# Side-chain edits in a nanobody against a SMODS-associating effector domain

A phenylalanine, followed directly by a tryptophan in a loop of the target, marked the site examined here. Beside this aromatic pair lay β-strands carrying both charged and hydrophobic side chains. The target was a SMODS-associating 2TM beta-strand rich effector domain-containing protein from Pseudomonadota, possibly a single domain of it, and the binder was a 112-residue nanobody. All structures and binding effects described here were predicted by computation, not measured.

Target sequence: MKIALRLLREFWLPALLAVGWTAYNVKNAGAVWDFKALLNIFGPTFFLVSWATGQFFRIKKQAHVEQNLTSIEGRVESLVTKIEKHIQDFLGYTTGADSLAYFLPMITAPGIVALGLKNTSTYPVFDIQAEVIDLDEPIDPDKGKFWTRQRFSIQSLYPSKIVMGAYRFDLRTRERLNINVFIQTRTQGLIQQFRIVKTSNWMSIAIKTTAGEKVIERVVPADFPGVDPADPDAVFK

Starting nanobody: EVQLVESGGGLVQAGGSLRLSCVASGITVSTSLLAWYRQPPGNERDWVATINEVMTFYADSVKGRFTVSRDNAKNTLYLQMNSLEPEDTATYYCWDNDNKIWGQGTLVTVSS

A model of the two together, with the target as the first chain:
């Protein structure tokens, strides 16, 4: 029963076409209704149509398989791209990649400058340790006394976050602030040099931020006292 | 552990030049506060020069004649001494302020 049904489903169209062709030839030829004549027309026709139909479905099936393979190749490529992105994001969110966190100066009240630690990068920054020295602090090298390192640390700083309370300096009784900031993270070391001068009712701030030999940020206002337009970097010396 | 080794000392005539080297191990010279000291014969140790991460500082007696520098690739601190005077005769020491470590010293003798 199952084999017969399958045979009917596969060969019904060739059989119909062979019957139609046989009937056409018998009608046009005015032929005698002879079993051998009908068989001589039907047999070859059915065989050719069955063979042609079988070849057509084999070609169609092969084209469908090729389309499926192309679709599978496309889905595999998309999956590999997604895995690569997930691995990149995993490494970035676990290690910090090349993310940077460094201080921005902020005037929080008249004569008060705070340093806010900000992450402007795509991934978190981890194991942040900072040290600040005030270059105007009195030192006694003959007794081995040098600048005091004011330390700050935080385990992580996520993108677009800022820490406002790390460092605060009072310039109400002083005219300038010369500080160097040293930042070490899990992946990078940074050096920042701040030169702040109080002028009348204004503060002028020069900043240089470096990672090794690469300059990340350099800001020297044109109105900074004593600036050399030919060598603005001299204010950091 | 942390170790500082000075070299480059010797005899030089007055007005000459000499460069001292301090090779560091166990620390990174580029992120350390390092200094040069000298001890004249029979006298106390005197400060000569200091280098921190970005700046250099000098004693008044050597300002303009001595230059401190470093080579981060070789992890080495240098003291370039120019226009040497007989008064510069001393044993020169390298100092690591963070770990409180001295080098062994190198003798510089300036003859007249």
């Amino acid at each position: 029963m199952k084999i017969a049904l399958r045979l009917l489903r596969e060969f019904w169209l060739p059989a119909l076409l062979a019957v139609g062709w046989t009937a056409y030839n018998v009608k046009n030829a005015g032929a005698v209704w002879d079993f051998k004549a009908l068989l001589n027309i039907f047999g070859p026709t059915f065989f050719l149509v069955s063979w042609a139909t079988g070849q057509f479905f084999r070609i169609k099936k092969q084209a469908h398989v090729e389309q499926n393979l192309t679709s599978i190749e496309g889905r595999v490529e998309s999956l590999v791209t997604k895995i690569e992105k997930h691995i990149q994001d995993f490494l970035g969110y676990t290690t910090g990649a090349d993310s940077l966190a460094y201080f921005l100066p902020m005037i929080t009240a008249p004569g008060i400058v705070a340093l806010g630690l900000k992450n402007t990068s795509t991934y978190p920054v981890f194991d942040i340790q900072a040290e600040v020295i005030d270059l105007d602090e009195p030192i006694d090298p003959d007794k081995g006394k040098f600048w005091t390192r004011q330390r700050f640390s935080i385990q992580s700083l996520y993108p677009s976050k800022i820490v406002m309370g790390a460092y605060r300096f009072d310039l109400r009784t002083r005219e300038r602030l010369n500080i160097n900031v040293f930042i070490q993270t899990r992946t990078q070391g940074l050096i920042q040099q701040f030169r702040i001068v109080k002028t009348s009712n204004w503060m002028s701030i020069a900043i240089k931020t470096t990672a090794g030999e690469k300059v990340i940020e350099r800001v020297v206002p044109a109105d900074f006292p004593g600036v050399d337009p030919a060598d603005p970097d001299a204010v950091f010396k | 552990e942390v170790q500082l080794v000075e070299s480059g000392g010797g005899l030089v005539q007055a007005g000459g030049s000499l460069r001292l080297s301090c090779v560091a191990s166990g620390i990174t010279v580029s992120t350390s506060l390092l200094a040069w000291y000298r001890q004249p014969p029979g006298n106390e140790r005197d400060w000569v020069a200091t280098i921190n991460e970005v700046m250099t500082f000098y004693a008044d007696s050597v300002k303009g004649r001595f230059t401190v520098s470093r080579d981060n690739a070789k992890n080495t601190l240098y003291l370039q001494m120019n226009s040497l005077e007989p008064e510069d005769t001393a044993t020169y020491y390298c100092w690591d302020n963070d770990n409180k470590i001295w080098g062994q010293g190198t003798l510089v003798t300036v003859s007249s």

Residues were numbered sequentially along each chain, without an antibody numbering scheme. At the start, binder L33, T50 and N97 surrounded target F146, while binder L33 and F57 lay against target W147. In the binder's framework, Y37 hydrogen-bonded to the backbone of target P141, and W47 rested on target P141 and D142. Each design was made from, and compared with, the best one so far, called the parent. Edited positions always refer to the binder.

## CDR2 and the target's strands

Design 1 changed E to Y at position 53, where the glutamate had formed a salt bridge with target R149 and touched target F182. When this edit was made, predicted binding rose sharply. The tyrosine lay against target E131 and F182. Elsewhere, binder T31 gained a backbone hydrogen bond to target R149, binder L33 reached the same arginine, and binder N52 hydrogen-bonded to target E131. Binder L33 and M55 lost contact with target W147 and L135, respectively. An aromatic ring probably suited the surface at F182 better, and removing a negative charge near E131 may also have helped. This design became the parent.

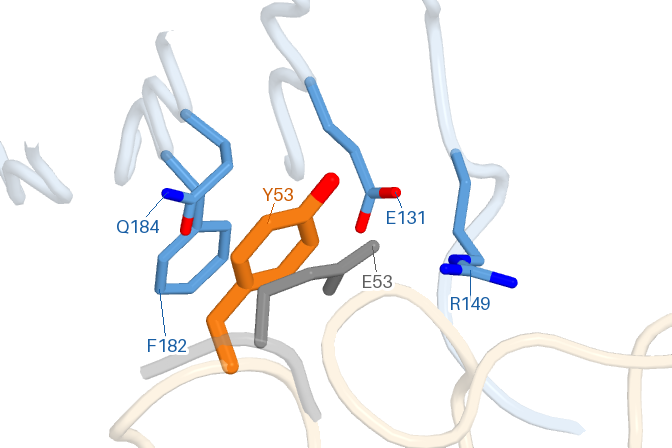
E to Y at position 53 near target E131, R149, F182 and Q184, with the old binder laid onto the new pose, the old side chain gray, the new one orange and target residues blue. Here and below, any dashes link polar atoms that lie close in one sampled model; a bond that most other predictions lack is treated as absent in the text.

## CDR1 and its surroundings

Design 2 changed T to H at position 31, whose threonine made the backbone hydrogen bond to target R149. With histidine in place, the binder was predicted to underperform the parent. H31 kept that bond, added another from its backbone to target R151 and touched target Q184. These added contacts did not explain the decline, and the edit was dropped.

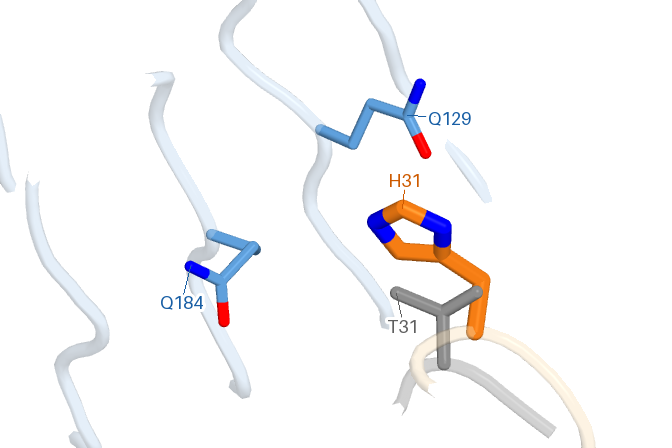
T to H at position 31, with target Q129 and Q184.

Design 3 changed L to G at position 33, where the leucine lay against target F146 and R149. Computed binding strength seemed far lower than for the parent, and no reliable binding pose emerged. Glycine has no side chain to cover the phenylalanine ring, so the edit probably removed a closely fitted hydrophobic contact. The leucine was kept.

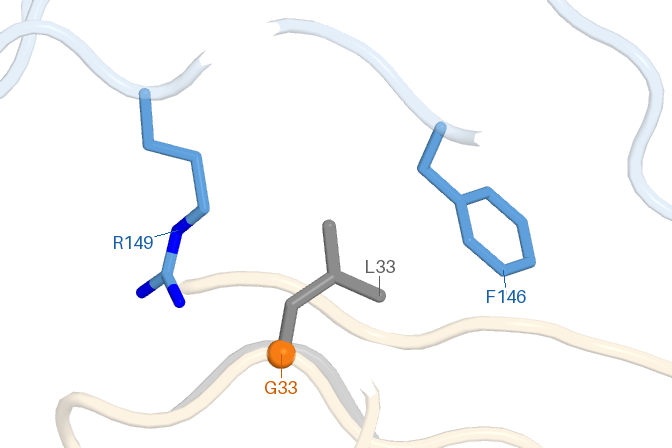
L to G at position 33, overlaid on the parent's pose with target F146 and R149.

## The aromatic and charged patches

Design 4 combined L to Q at position 33, Y to S at position 53 and N to S at position 97. The leucine had touched target F146 and R149, the tyrosine target E131 and F182, and the asparagine target F146. Introduced together, the edits gave a severely compromised predicted affinity and were discarded. The binder could not be placed with confidence. Smaller or more polar side chains plausibly covered the two phenylalanines poorly, although no single edit could be blamed.

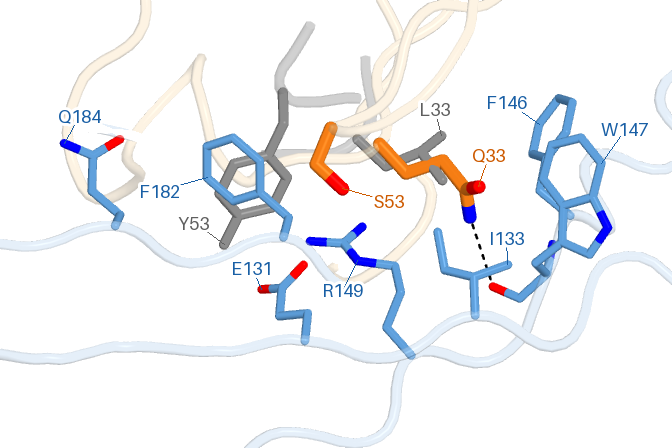
Y to S at position 53 and L to Q at position 33, with target residues including E131, F146, R149 and F182.

Design 5 changed Y to D at position 53, D to F at position 98 and K to R at position 100. In the parent, Y53 lay on target E131 and F182, D98 formed salt bridges with target R149 and R151, and K100 grazed target G144. When all three edits were made, predicted binding fell steeply, leaving no dependable pose. Placing an acid near E131 and removing one from the arginines could both have been costly, but this design did not separate the effects. The parent was unchanged.

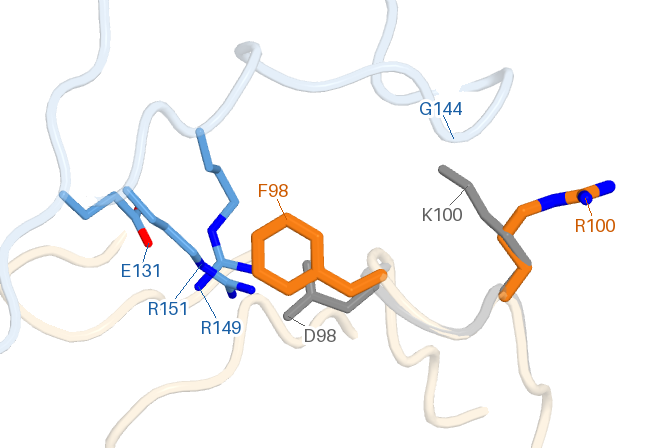
K to R at position 100 and D to F at position 98, overlaid on the parent's pose with target E131, G144, R149 and R151.

## Hydrophobic contacts of CDR2 and CDR1

Design 6 changed V to T at position 54, where the valine rested on target I191. With threonine in place, the binder roughly matched the parent in predicted binding. T54 only brushed I191, suggesting that close hydrophobic contact there added little, at least between side chains of such similar shape. The valine stayed.

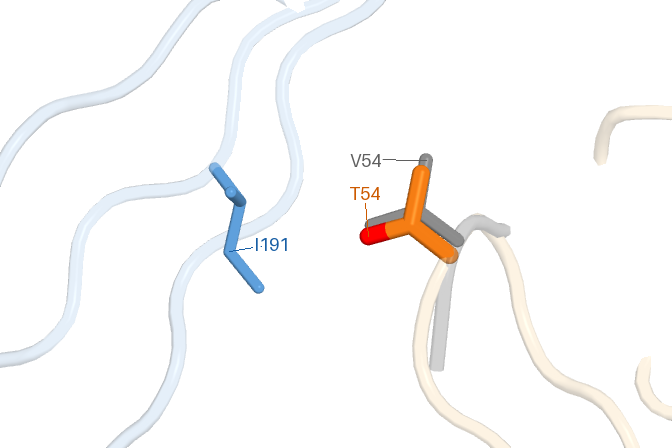
V to T at position 54, with target I191.

Design 7 combined L to D at position 33, F to S at position 57 and K to R at position 100. The leucine had contacted target F146 and R149, the phenylalanine target I139, F146 and W147, and the lysine, marginally, target G144. Modelled binding strength appeared far below the parent's, and the pose was uncertain. Two hydrophobic side chains facing the aromatic loop had become polar, a likely cause, though their individual shares were unknown. None of the edits was retained.

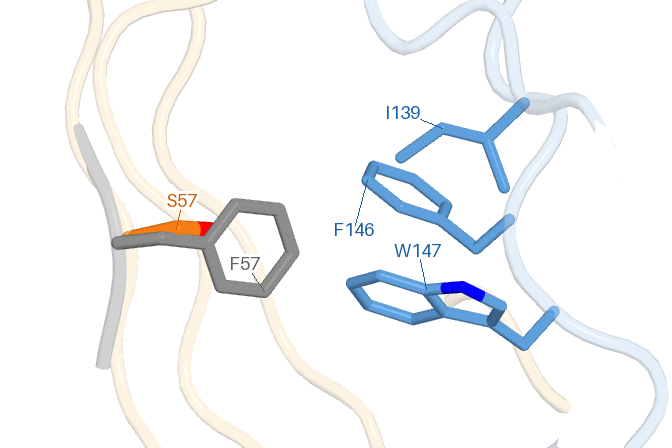
F to S at position 57, overlaid on the parent's pose with target I139, F146 and W147.

Design 8 changed A to I at position 35, where the alanine made only slight contact with target F146. Introduced into the binder, isoleucine gave a much poorer predicted affinity and no trustworthy pose. The light contact evidently did not imply spare room, and the larger, branched side chain may have crowded F146 or neighbouring binder residues. The alanine was kept.

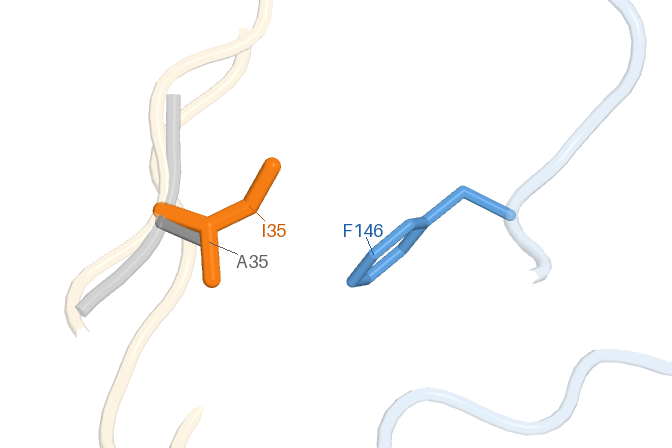
A to I at position 35, with target F146.

## CDR3, the target's loop and the arginine pair

Design 9 changed K to H at position 100, whose lysine skimmed target G144. When this edit was made, predicted binding stayed about where it was. The histidine made no persistent contact with the target, consistent with a peripheral position that contributed little. The edit was not adopted.

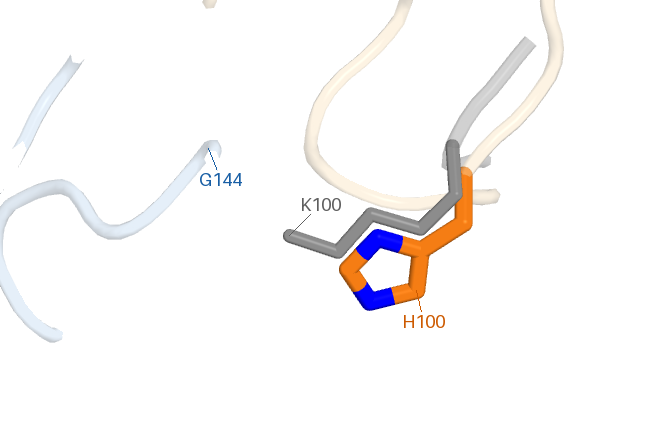
K to H at position 100, with target G144.

Design 10 changed D to T at position 98, where the aspartate bridged target R149 and R151. With threonine in place, the binder was predicted to fall far short of the parent, and it had no well-defined pose. Threonine can form hydrogen bonds but carries no charge, so loss of the salt bridges was the likely cause. The aspartate stayed.

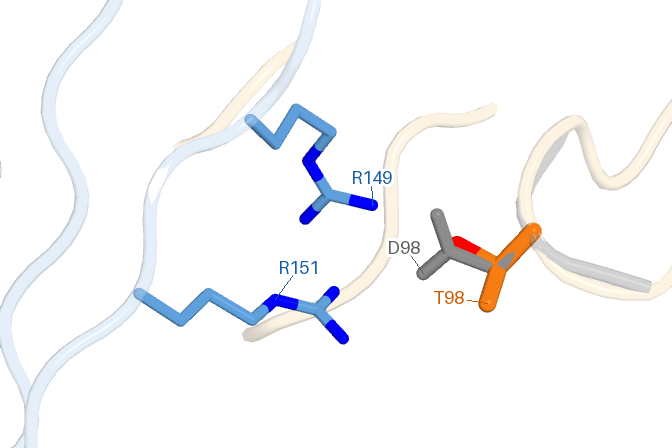
D to T at position 98, overlaid on the parent's pose with target R149 and R151.

Design 11 changed D to F at position 98 alone, replacing the same partner of target R149 and R151. Computed binding strength seemed far lower than for the parent, again without a reliable pose, and the edit was dropped. Aromatic rings can stack on arginine, but here that apparently could not replace charge pairing. This edit by itself was therefore enough to produce a loss like that of design 5.

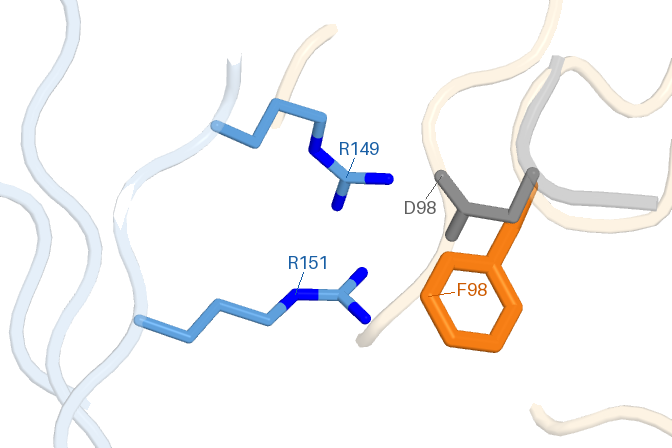
D to F at position 98, overlaid on the parent's pose with target R149 and R151.

## CDR1 beside R149

Design 12 changed T to G at position 31, whose threonine bonded to target R149 through its backbone. Introduced into the binder, glycine gave a reduced predicted affinity and was not kept. Like histidine, it made backbone hydrogen bonds to both target R149 and R151, so the contacts again offered no explanation. Threonine's β-branched side chain may have helped to hold CDR1 in shape.

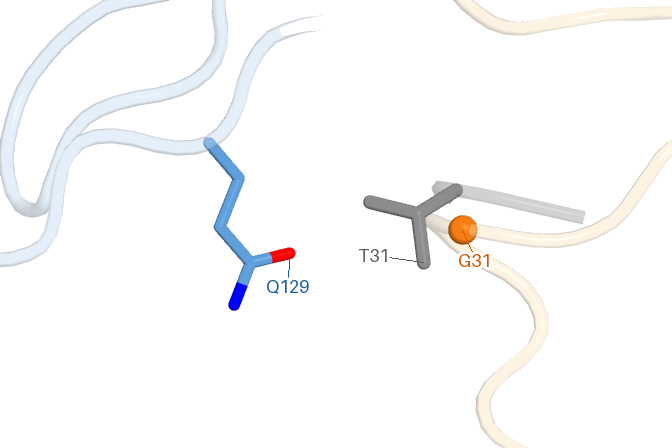
T to G at position 31, with target Q129.

Design 13 changed L to I at position 33, where the leucine lay on target F146 and R149. When this edit was made, predicted binding dropped markedly. Isoleucine still touched both residues, but binder W47 lost its backbone hydrogen bond to target D142, and binder N52 and Y53 both lost their contacts with target E131. Moving the branch closer to the backbone may have shifted how the whole binder sat. The leucine was retained, its shape apparently mattering as well as its hydrophobicity.

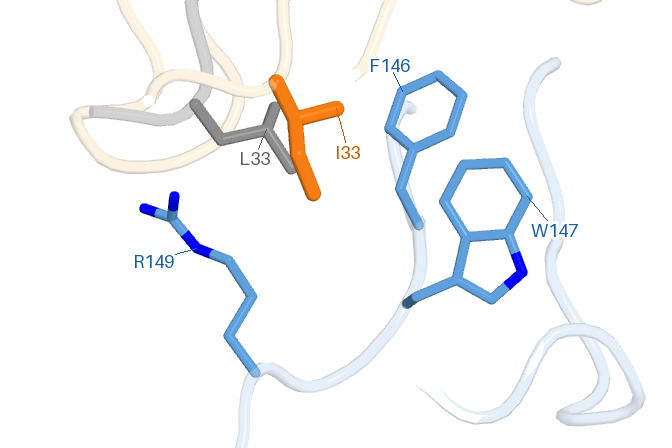
L to I at position 33, with target F146, W147 and R149.

## CDR2 near W147

Design 14 combined N to L at position 52, T to I at position 56 and F to L at position 57. The asparagine had hydrogen-bonded to target E131, the threonine had no lasting target contact, and the phenylalanine had touched target I139, F146 and W147. With these edits in place, the binder was predicted to outperform the parent. L52 settled against target I133 and W147, L57 kept only the W147 contact, and I56 remained without a stable partner. Binder Y53 gained a hydrogen bond to target E131, while binder L33 lost contact with target R149. New hydrophobic packing, with the tyrosine taking over the bond to E131, could account for the gain, but no edit was tested alone. This design became the parent.

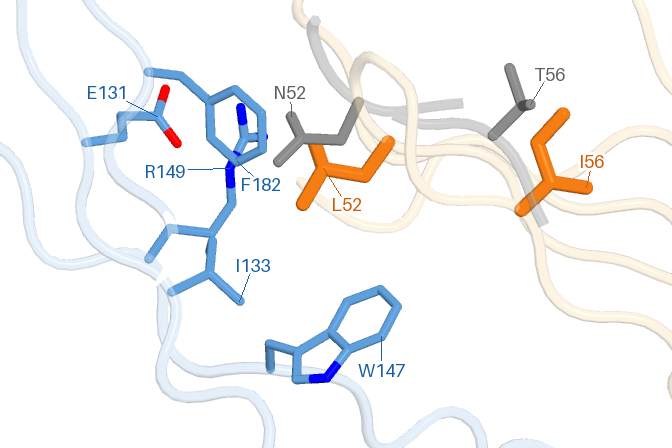
N to L at position 52 and T to I at position 56, with target E131, I133, W147, R149 and F182.

## The CDR1 edge

Design 15 changed T to V at position 31, where the threonine still made its backbone hydrogen bond to target R149. Computed binding strength seemed about level with the parent's, and the edit was not carried forward. Valine preserved the bond. Set beside histidine and glycine, this suggested that a small β-branched side chain mattered more than the hydroxyl group.

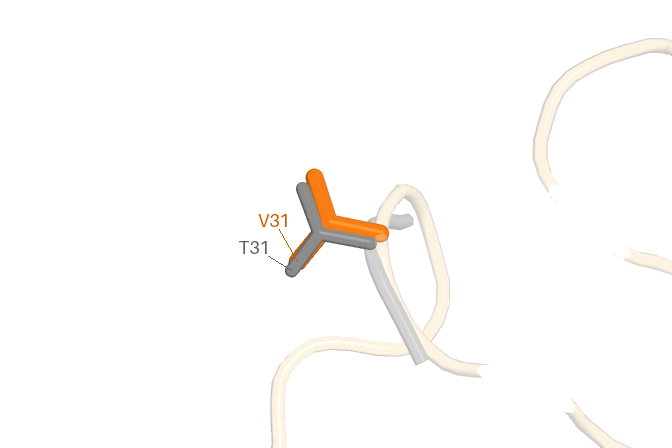
T to V at position 31, with no target residue near enough to be drawn.

## The interface as a whole

Design 14 was the best overall, with a confidently modelled interface and predicted binding far above that of the starting nanobody. It carried E to Y at position 53, N to L at position 52, T to I at position 56 and F to L at position 57.

Final nanobody: EVQLVESGGGLVQAGGSLRLSCVASGITVSTSLLAWYRQPPGNERDWVATILYVMILYADSVKGRFTVSRDNAKNTLYLQMNSLEPEDTATYYCWDNDNKIWGQGTLVTVSS

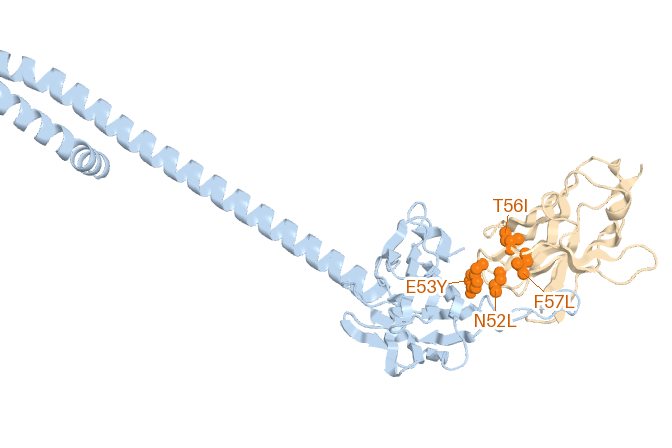
The final complex, with the target pale blue, the binder pale orange and the side chains that differ from the start as orange spheres.

The predictions favored a binder that covered the target's aromatic residues and paired with its arginines. Target F146 was best served by leucine at binder position 33 and a small alanine at 35, alongside binder T50 and N97. Target R149 and R151 called for the acidic aspartate at 98. Tyrosine at 53 suited target F182 and E131, offering a ring to one and a hydrogen bond to the other. Hydrophobic binder residues L52, M55 and L57 covered target W147, with the first two also reaching target I133, although their separate contributions were not established. The framework contacts of binder Y37 and W47 with the target's P141–D142 stretch were present in the final design but were never edited.

Position 31 favored threonine or valine, while threonine at 54 and histidine at 100 made little predicted difference. The edits to avoid were glycine or even isoleucine at 33, added bulk at 35, neutral replacements at 98, and histidine or glycine at 31. Combinations that put small polar side chains against the target's aromatic residues were also strongly disfavored.